Engineer: The target is a bacterial DUF985 domain-containing protein: MTADEVIALLGLVPHPEGGHFRETFRDPTEVAPGRAASTAIYFLLAKGERSHWHRVDAAEVWHWHGGAPLRLSVAADRATPETVTLGQNLAAGERPQAVVPAHAWQAAESLGDWTLVGCTVAPGFSFETFELAPPDFAP

The starting nanobody is: EVQLVESGGGLVQTGGSLRLSCTASGSLADFRSMGWYRQVPGTQYELVAGIDNKGRTGYEDSVKGRFTISRDNAKNTLYLQMNSLKPEDTGMYYCAGGNTKSGKFSWGQGTQVTVSS

Backbone model:
Amino acid sequence: MTADEVIALLGLVPHPEGGHFRETFRDPTEVAPGRAASTAIYFLLAKGERSHWHRVDAAEVWHWHGGAPLRLSVAADRATPETVTLGQNLAAGERPQAVVPAHAWQAAESLGDWTLVGCTVAPGFSFETFELAPPDFAP
Amino acid sequence: EVQLVESGGGLVQTGGSLRLSCTASGSLADFRSMGWYRQVPGTQYELVAGIDNKGRTGYEDSVKGRFTISRDNAKNTLYLQMNSLKPEDTGMYYCAGGNTKSGKFSWGQGTQVTVSS
């Protein structure tokens, strides 16, 4: 399947940080007014796309679902970025799941034609706590 | 590097309309997805709207039904039509997207929108 076919089949829409997404779950239970206990999305990055450096005030778990491996970069405050390769080839050191701690910078790119992941955030995602880094940001 | 330049901002009264433009120095077709962001100084950036190379769109809930994003690859221009403007829409508006040819994220310098009560 191509990236465009996956996007159409799953009803994904453009994400401002890069790529395409669709929220699949928003917990009706709230941990604070207007803040869901958790959220989940599908997220797709195609060849040449990048999820630009961003951070949120909650832990985010990335779950590899299909396509090529994905390079996930994580930079804790003032720390040198570390990378994890998300994928299913365990023998090659790929892992299907990774956690980005709250407030850590994160960025991602597909290592092939496309990658589909799930992203879960708890407490649930809110634009009020989302921060996109300036274009020249490089931790 | 592809440059993105916003224009069309200004001062408008509540209930008014503005049309923002974002012109690319290279080919807009090289951006699979693009979007508009806004920031009130001293706050974090807020997504406003996104659009992809097939015309699929997404909107932040507070602007749904009032704002319309569109793109014209022949003119290398991304648009944001803003109707029924509210003081809460005041901010610096930026266009941005990932360039699939260079692999780089591009981000404009912004255009100011001020909505008076």
């Amino acid at each position: 399947m191509t990236a465009d076919e996956v996007i159409a089949l799953l009803g994904l829409v453009p994400h401002p940080e890069g790529g395409h997404f669709r929220e699949t779950f928003r917990d009706p239970t709230e941990v604070a007014p207007g803040r869901a206990a958790s959220t989940a999305i599908y997220f797709l990055l195609a060849k040449g796309e990048r999820s630009h450096w961003h951070r949120v005030d909650a832990a985010e778990v990335w779950h590899w679902h299909g396509g090529a491996p994905l390079r996930l970069s994580v930079a804790a405050d003032r720390a040198t970025p570390e990378t994890v390769t998300l994928g299913q080839n365990l023998a090659a050191g790929e892992r299907p799941q990774a956690v980005v701690p709250a407030h850590a910078w994160q960025a991602a790119e597909s290592l092939g034609d496309w990658t589909l992941v799930g992203c879960t955030v708890a407490p649930g995602f809110s634009f009020e706590t989302f921060e996109l880094a300036p274009p020249d940001f490089a931790p | 590097e592809v440059q993105l330049v916003e224009s069309g901002g200004g001062l408008v009264q509540t209930g008014g309309s503005l049309r923002l433009s974002c012109t690319a120095s290279g080919s807009l077709a090289d951006f699979r997805s693009m979007g508009w962001y806004r920031q009130v100084p001293g706050t974090q950036y807020e997504l406003v709207a996104g659009i992809d190379n097939k015309g699929r769109t997404g909107y932040e809930d507070s602007v749904k039904g009032r704002f319309t994003i569109s793109r014209d690859n022949a003119k290398n221009t991304l648009y944001l039509q803003m109707n029924s403007l509210k003081p809460e829409d005041t901010g610096m508006y930026y266009c941005a997207g990932g360039n699939t040819k260079s692999g780089k994220f591009s981000w404009g310098q912004g255009t100011q929108v001020t909505v008076s009560s």

Where do they meet?

Analyst: Mainly along target residues 13 to 21, with further contacts at the helix bearing D4 and I7, the loop around G48, and the stretch from F127 to P135. The nanobody uses all its CDR loops, plus framework residues including Y37, L47 and W107. Numbering is sequential along each chain, without an antibody scheme. None of these binders has been made or tested, so structures and binding effects alike are predictions.

Engineer: What does D52Y in CDR2 do?

Analyst: Computed binding goes down. Binder D52 rests against target P14 and H20 and hydrogen-bonds to the histidine. The variant has no reliable pose, but a bulky tyrosine probably cannot reproduce that short polar contact.

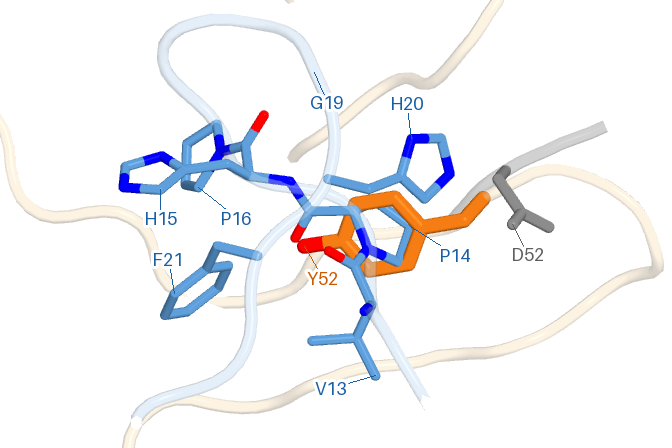
D52Y is laid onto the earlier pose near target P14 and H20, with the old side chain gray, the new one orange and target residues blue. Here and below, any dashes link polar atoms that lie close in one sampled model; the text counts only contacts that most of the models share.

Engineer: And T100H with G103Q, in CDR3?

Analyst: The calculation disfavors the pair. Binder T100 lies against target G48, while G103 grazes target G48 and R50. Both replacements are larger, but their placement is uncertain and neither can be blamed alone.

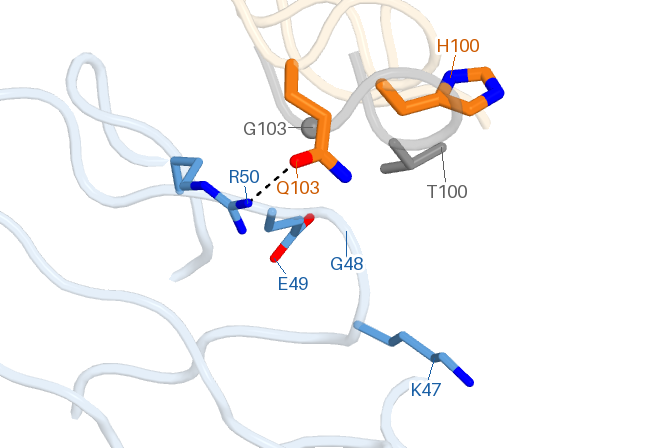
T100H and G103Q are shown beside target K47, G48, E49 and R50.

Engineer: What about R32E in CDR1 with R56L in CDR2?

Analyst: Predicted binding is about unchanged. Binder R32 loses its salt bridge to target D4, and the glutamate sits near the like charge of target E49. Binder L56 only brushes target I7, where arginine packs. However, the pose shifts, adding hydrogen bonds from binder S33 to the target H15 backbone and from binder Q44 to target R26 and the G34 backbone. These may offset the losses. Neither mutation is kept.

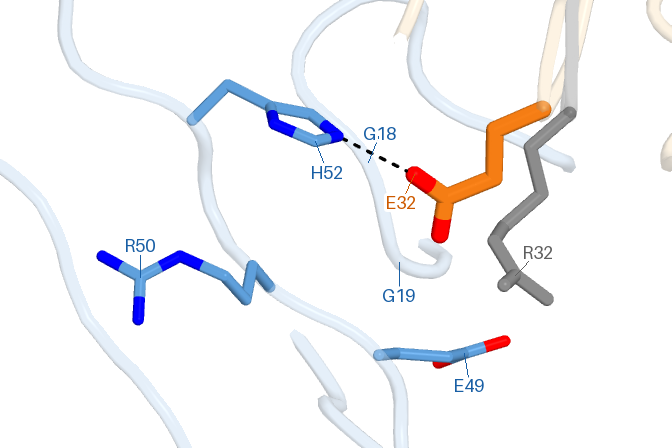
R32E is shown near target E49 and R50, with the old binder laid onto the new pose.

Engineer: And R32P alone?

Analyst: Computed binding stays about level. Proline makes no lasting target contact, giving up the bridge to D4 and packing against H20, A46 and E49. The contacts don't explain why that costs so little. The starting design remains the best so far.

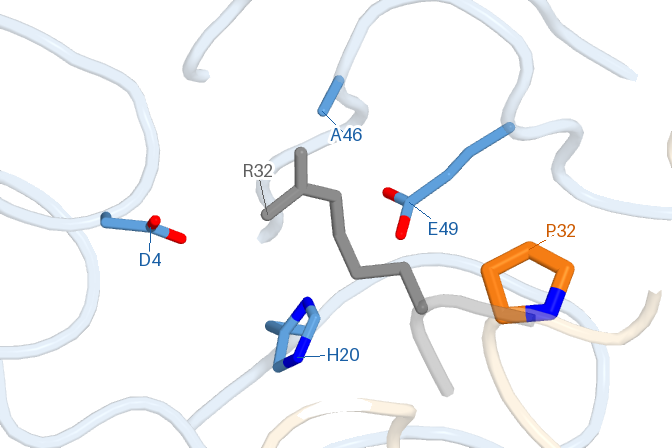
R32P is shown with target D4, H20, A46 and E49.

Engineer: How about G58M in CDR2 with G103L?

Analyst: Predicted binding is greatly improved, making this the best design so far. Both glycines hardly reach the target. Binder M58 now lies against target V13, P14 and F21, a nonpolar patch suited to a flexible, hydrophobic side chain, and L103 meets target G48. Binder R32 also gains a salt bridge to target E49, and S33 a hydrogen bond to the target G19 backbone. Both mutations carry forward, their separate contributions unknown.

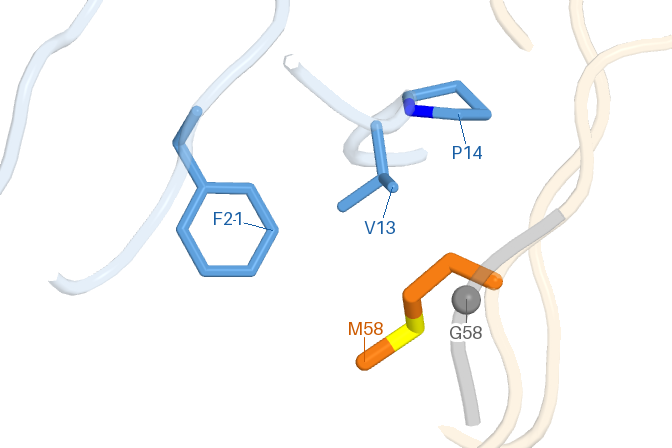
G58M is shown with target V13, P14 and F21.

Engineer: On that design, what do T100G and L103M do?

Analyst: They reduce predicted binding. Methionine keeps leucine's contact with target G48, but glycine at binder position 100 nearly loses threonine's. The bond from binder S33 to target G19 also disappears. Either loss could matter.

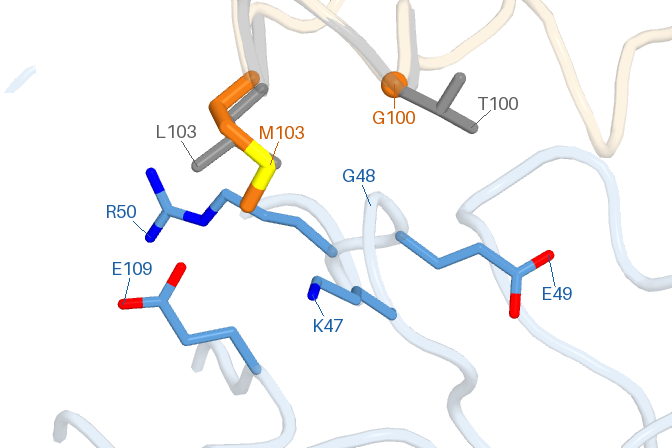
T100G and L103M are shown near target G48, E49, R50 and E109.

Engineer: What about T100H by itself?

Analyst: Computed binding goes down sharply. Histidine still contacts target G48, as threonine does, but binder S33 loses its bond to target G19. Perhaps the larger ring disturbs how the neighboring loops sit.

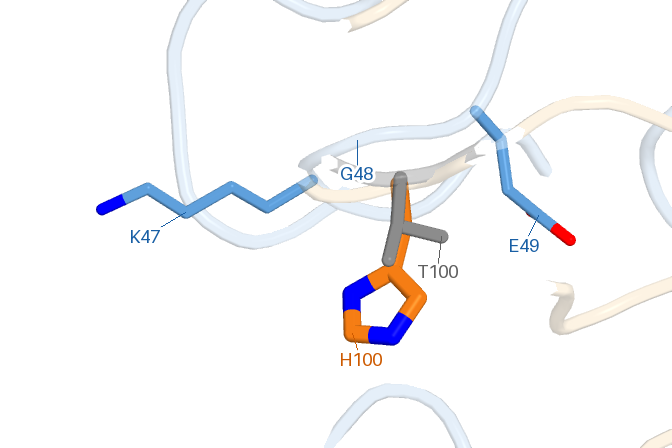
T100H is shown beside target K47, G48 and E49.

Engineer: And D52Y together with R56M?

Analyst: That variant is strongly disfavored by the calculation. In the best design so far, binder D52 hydrogen-bonds to target H20, while R56 forms a salt bridge with target D4 and lies against I7. Methionine cannot supply that charge, and D52Y is already disfavored alone in the starting design. Without a dependable pose, the cause remains an inference.

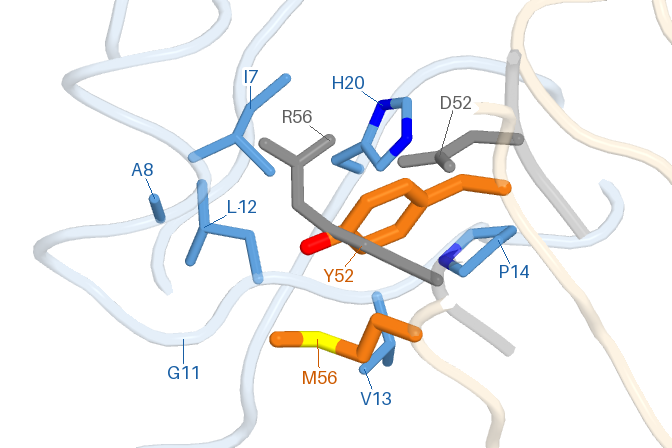
D52Y and R56M are shown with target I7, P14 and H20.

Engineer: What happens with T100L and F105L, both in CDR3?

Analyst: Predicted binding is greatly reduced. Binder L100 reaches target E49 as well as G48. But where the F105 ring contacts target E17, H52 and L132, leucine retains only H52, and the bond from binder S33 to target G19 is lost. Removing the broad aromatic surface may contribute, though this pair doesn't isolate it.

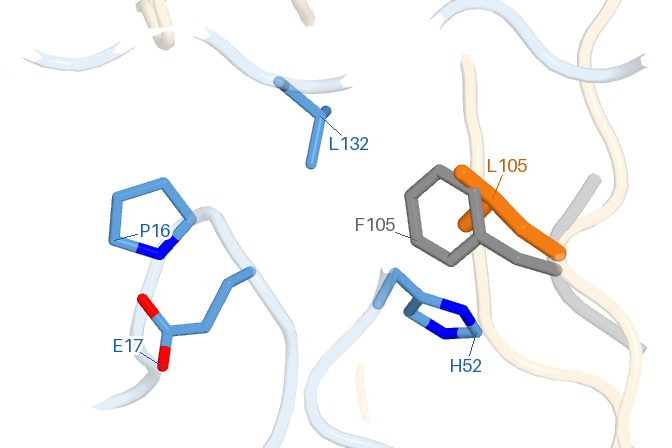
F105L is shown with target P16, E17, H52 and L132.

Engineer: How does R32F fare?

Analyst: Computed binding falls steeply. Here binder R32 forms salt bridges with target D4 and E49, which phenylalanine cannot do, and the variant's placement is unresolved. Since proline is tolerated in the starting design, lost charge may not be the whole explanation. The ring's bulk or the changed background could matter too.

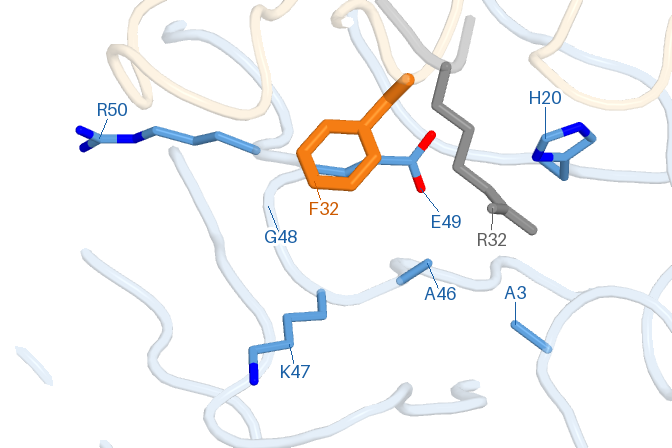
R32F is laid onto the earlier pose near target H20, A46 and E49.

Engineer: And K54Y in CDR2 with G97I in CDR3?

Analyst: The calculation strongly disfavors them. Binder K54 lies against the acidic target D4, and G97 just grazes target P16. No trustworthy pose emerges for the variant, so lost positive charge and crowding at position 97 are only possibilities.

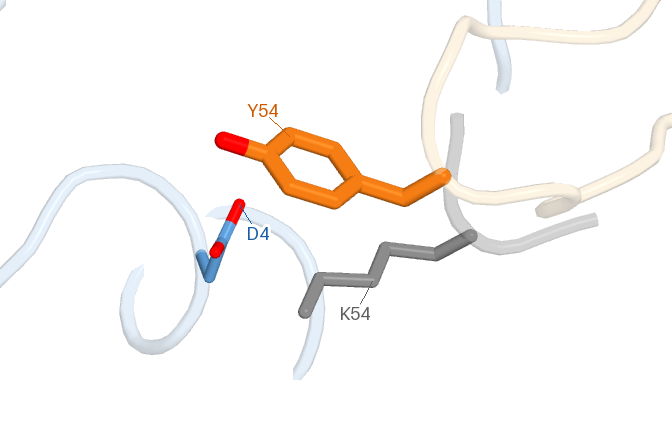
K54Y is shown beside target D4.

Engineer: What about G97D with L103Y?

Analyst: Predicted binding is much reduced. Binder Y103 extends leucine's contact with target G48 to E49, R50 and E109, and binder Y37 gains a hydrogen bond to the target P16 backbone. Yet D97 finds no stable target partner, and binder S33 loses its bond to target G19. An unpaired charge replacing glycine may outweigh the added contacts, but the tyrosine could also be responsible.

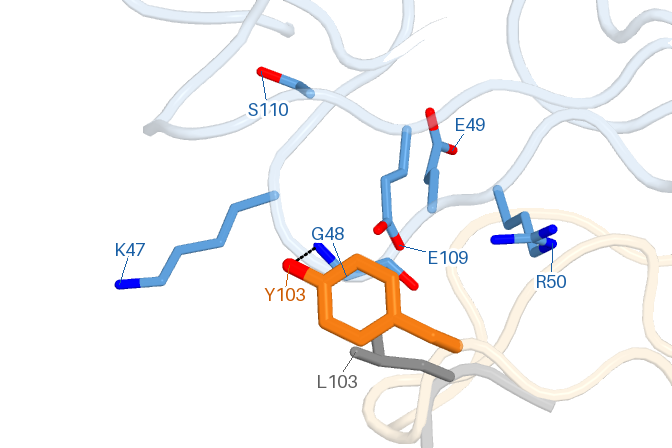
L103Y is shown with target G48, E49, R50 and E109.

Engineer: What does F105Y do?

Analyst: Computed binding goes up, and this becomes the best design so far. The ring keeps its contacts with target E17, H52 and L132, adds packing against P16, and hydrogen-bonds to the P16 backbone. Tyrosine differs only by a hydroxyl, so the gain plausibly comes from adding a polar bond while preserving the aromatic fit.

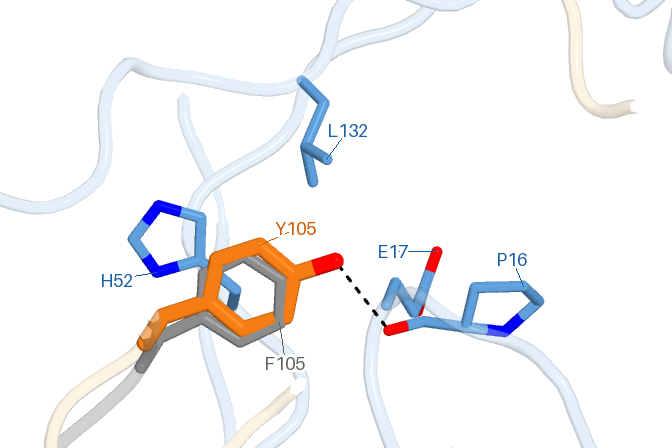
F105Y is shown with target P16, E17, H52 and L132.

Engineer: From there, how about R32D with T100K?

Analyst: Predicted binding drops a long way. Aspartate replaces arginine's bridges to target D4 and E49 with a negative charge against E49, probably a repulsive contact. Lysine only skims target G48, where threonine packs. Hydrogen bonds from binder S33 to target E49 and from binder Y37 to the target E17 backbone also go, as does the packing of binder Y105 against E17.

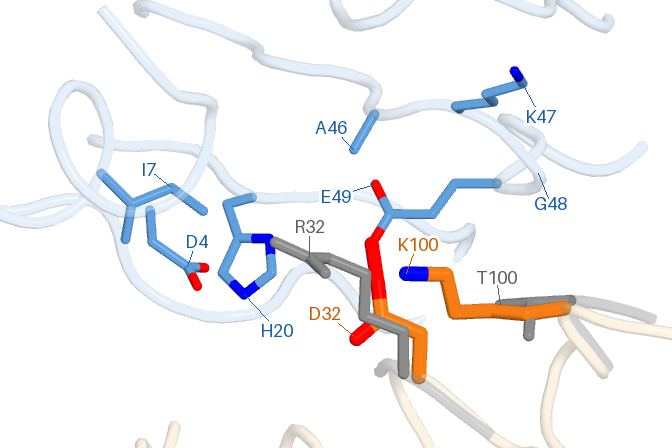
R32D and T100K are shown near target D4, G48 and E49.

Engineer: And M34I in CDR1 with K54Q?

Analyst: Computed binding is essentially unchanged. Either side chain at binder position 34 makes only glancing contact with target P16. Glutamine touches target D4 less than lysine does, while binder L47 gains contact with target H15. These changes seem peripheral, and neither mutation is kept.

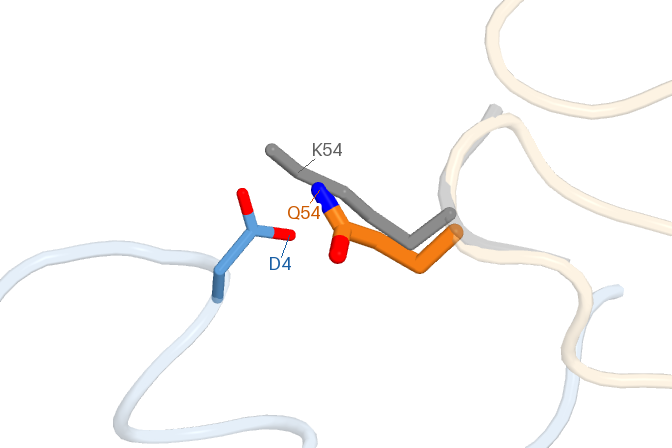
K54Q is shown beside target D4.

Engineer: What about S33N in CDR1 with G50V in CDR2?

Analyst: The calculation favors the pair, giving a new best design so far. Binder N33 keeps serine's hydrogen bond to the target G19 backbone and trades the one to E49 for one to the H15 backbone. Binder V50 packs against target P14 and P16, which glycine scarcely reaches. Some contacts go: binder R32 with target A46, Y37 with the target E17 backbone, and Y105's packing against target P16. The backbone bonding and nonpolar fit presumably outweigh these, though neither mutation is isolated.

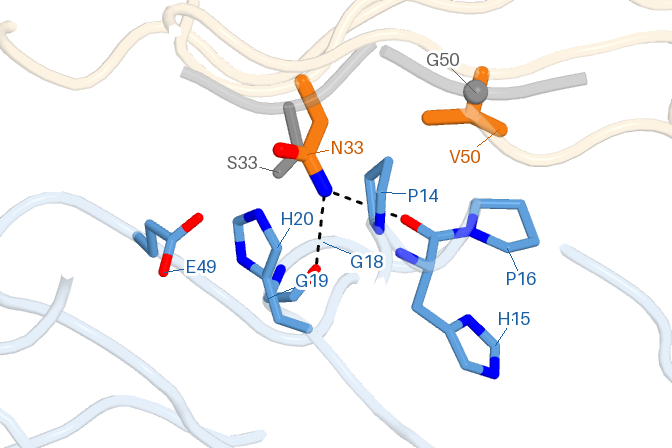
S33N and G50V are shown with target P14, H15, P16 and G19.

Engineer: Which design is best overall?

Analyst: That one, whose predicted binding is far better than the start's, with a confidently modelled interface. It carries S33N, G50V, G58M, G103L and F105Y: EVQLVESGGGLVQTGGSLRLSCTASGSLADFRNMGWYRQVPGTQYELVAVIDNKGRTMYEDSVKGRFTISRDNAKNTLYLQMNSLKPEDTGMYYCAGGNTKSLKYSWGQGTQVTVSS

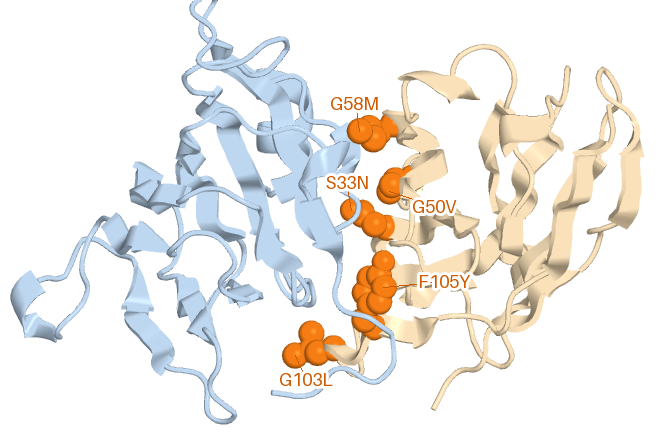
The final complex is shown with the target pale blue, the binder pale orange and the side chains that differ from the start as orange spheres.

Engineer: So what does this target want from a binder?

Analyst: The predictions favor nonpolar packing and hydrogen bonds along target residues 13 to 21. Hydrophobic binder V50 covers target P14 and P16, and M58 meets target V13, F21 and F127, with support from framework Y37, L47 and W107. Short polar side chains suit binder positions 33 and 52, bonding to the target backbone and H20. Position 105 favors an aromatic ring with a hydroxyl, and positively charged R56 pairs with target D4. Compact threonine suits position 100 against target G48. Binder L103 is retained, though it is not a main contact in the final model.

The calculation disfavors bulky rings at binder positions 32, 52 and 100. With less certainty, because those mutations come in pairs, it also argues against enlarging G97, removing the ring at 105, or placing aspartate beside target E49.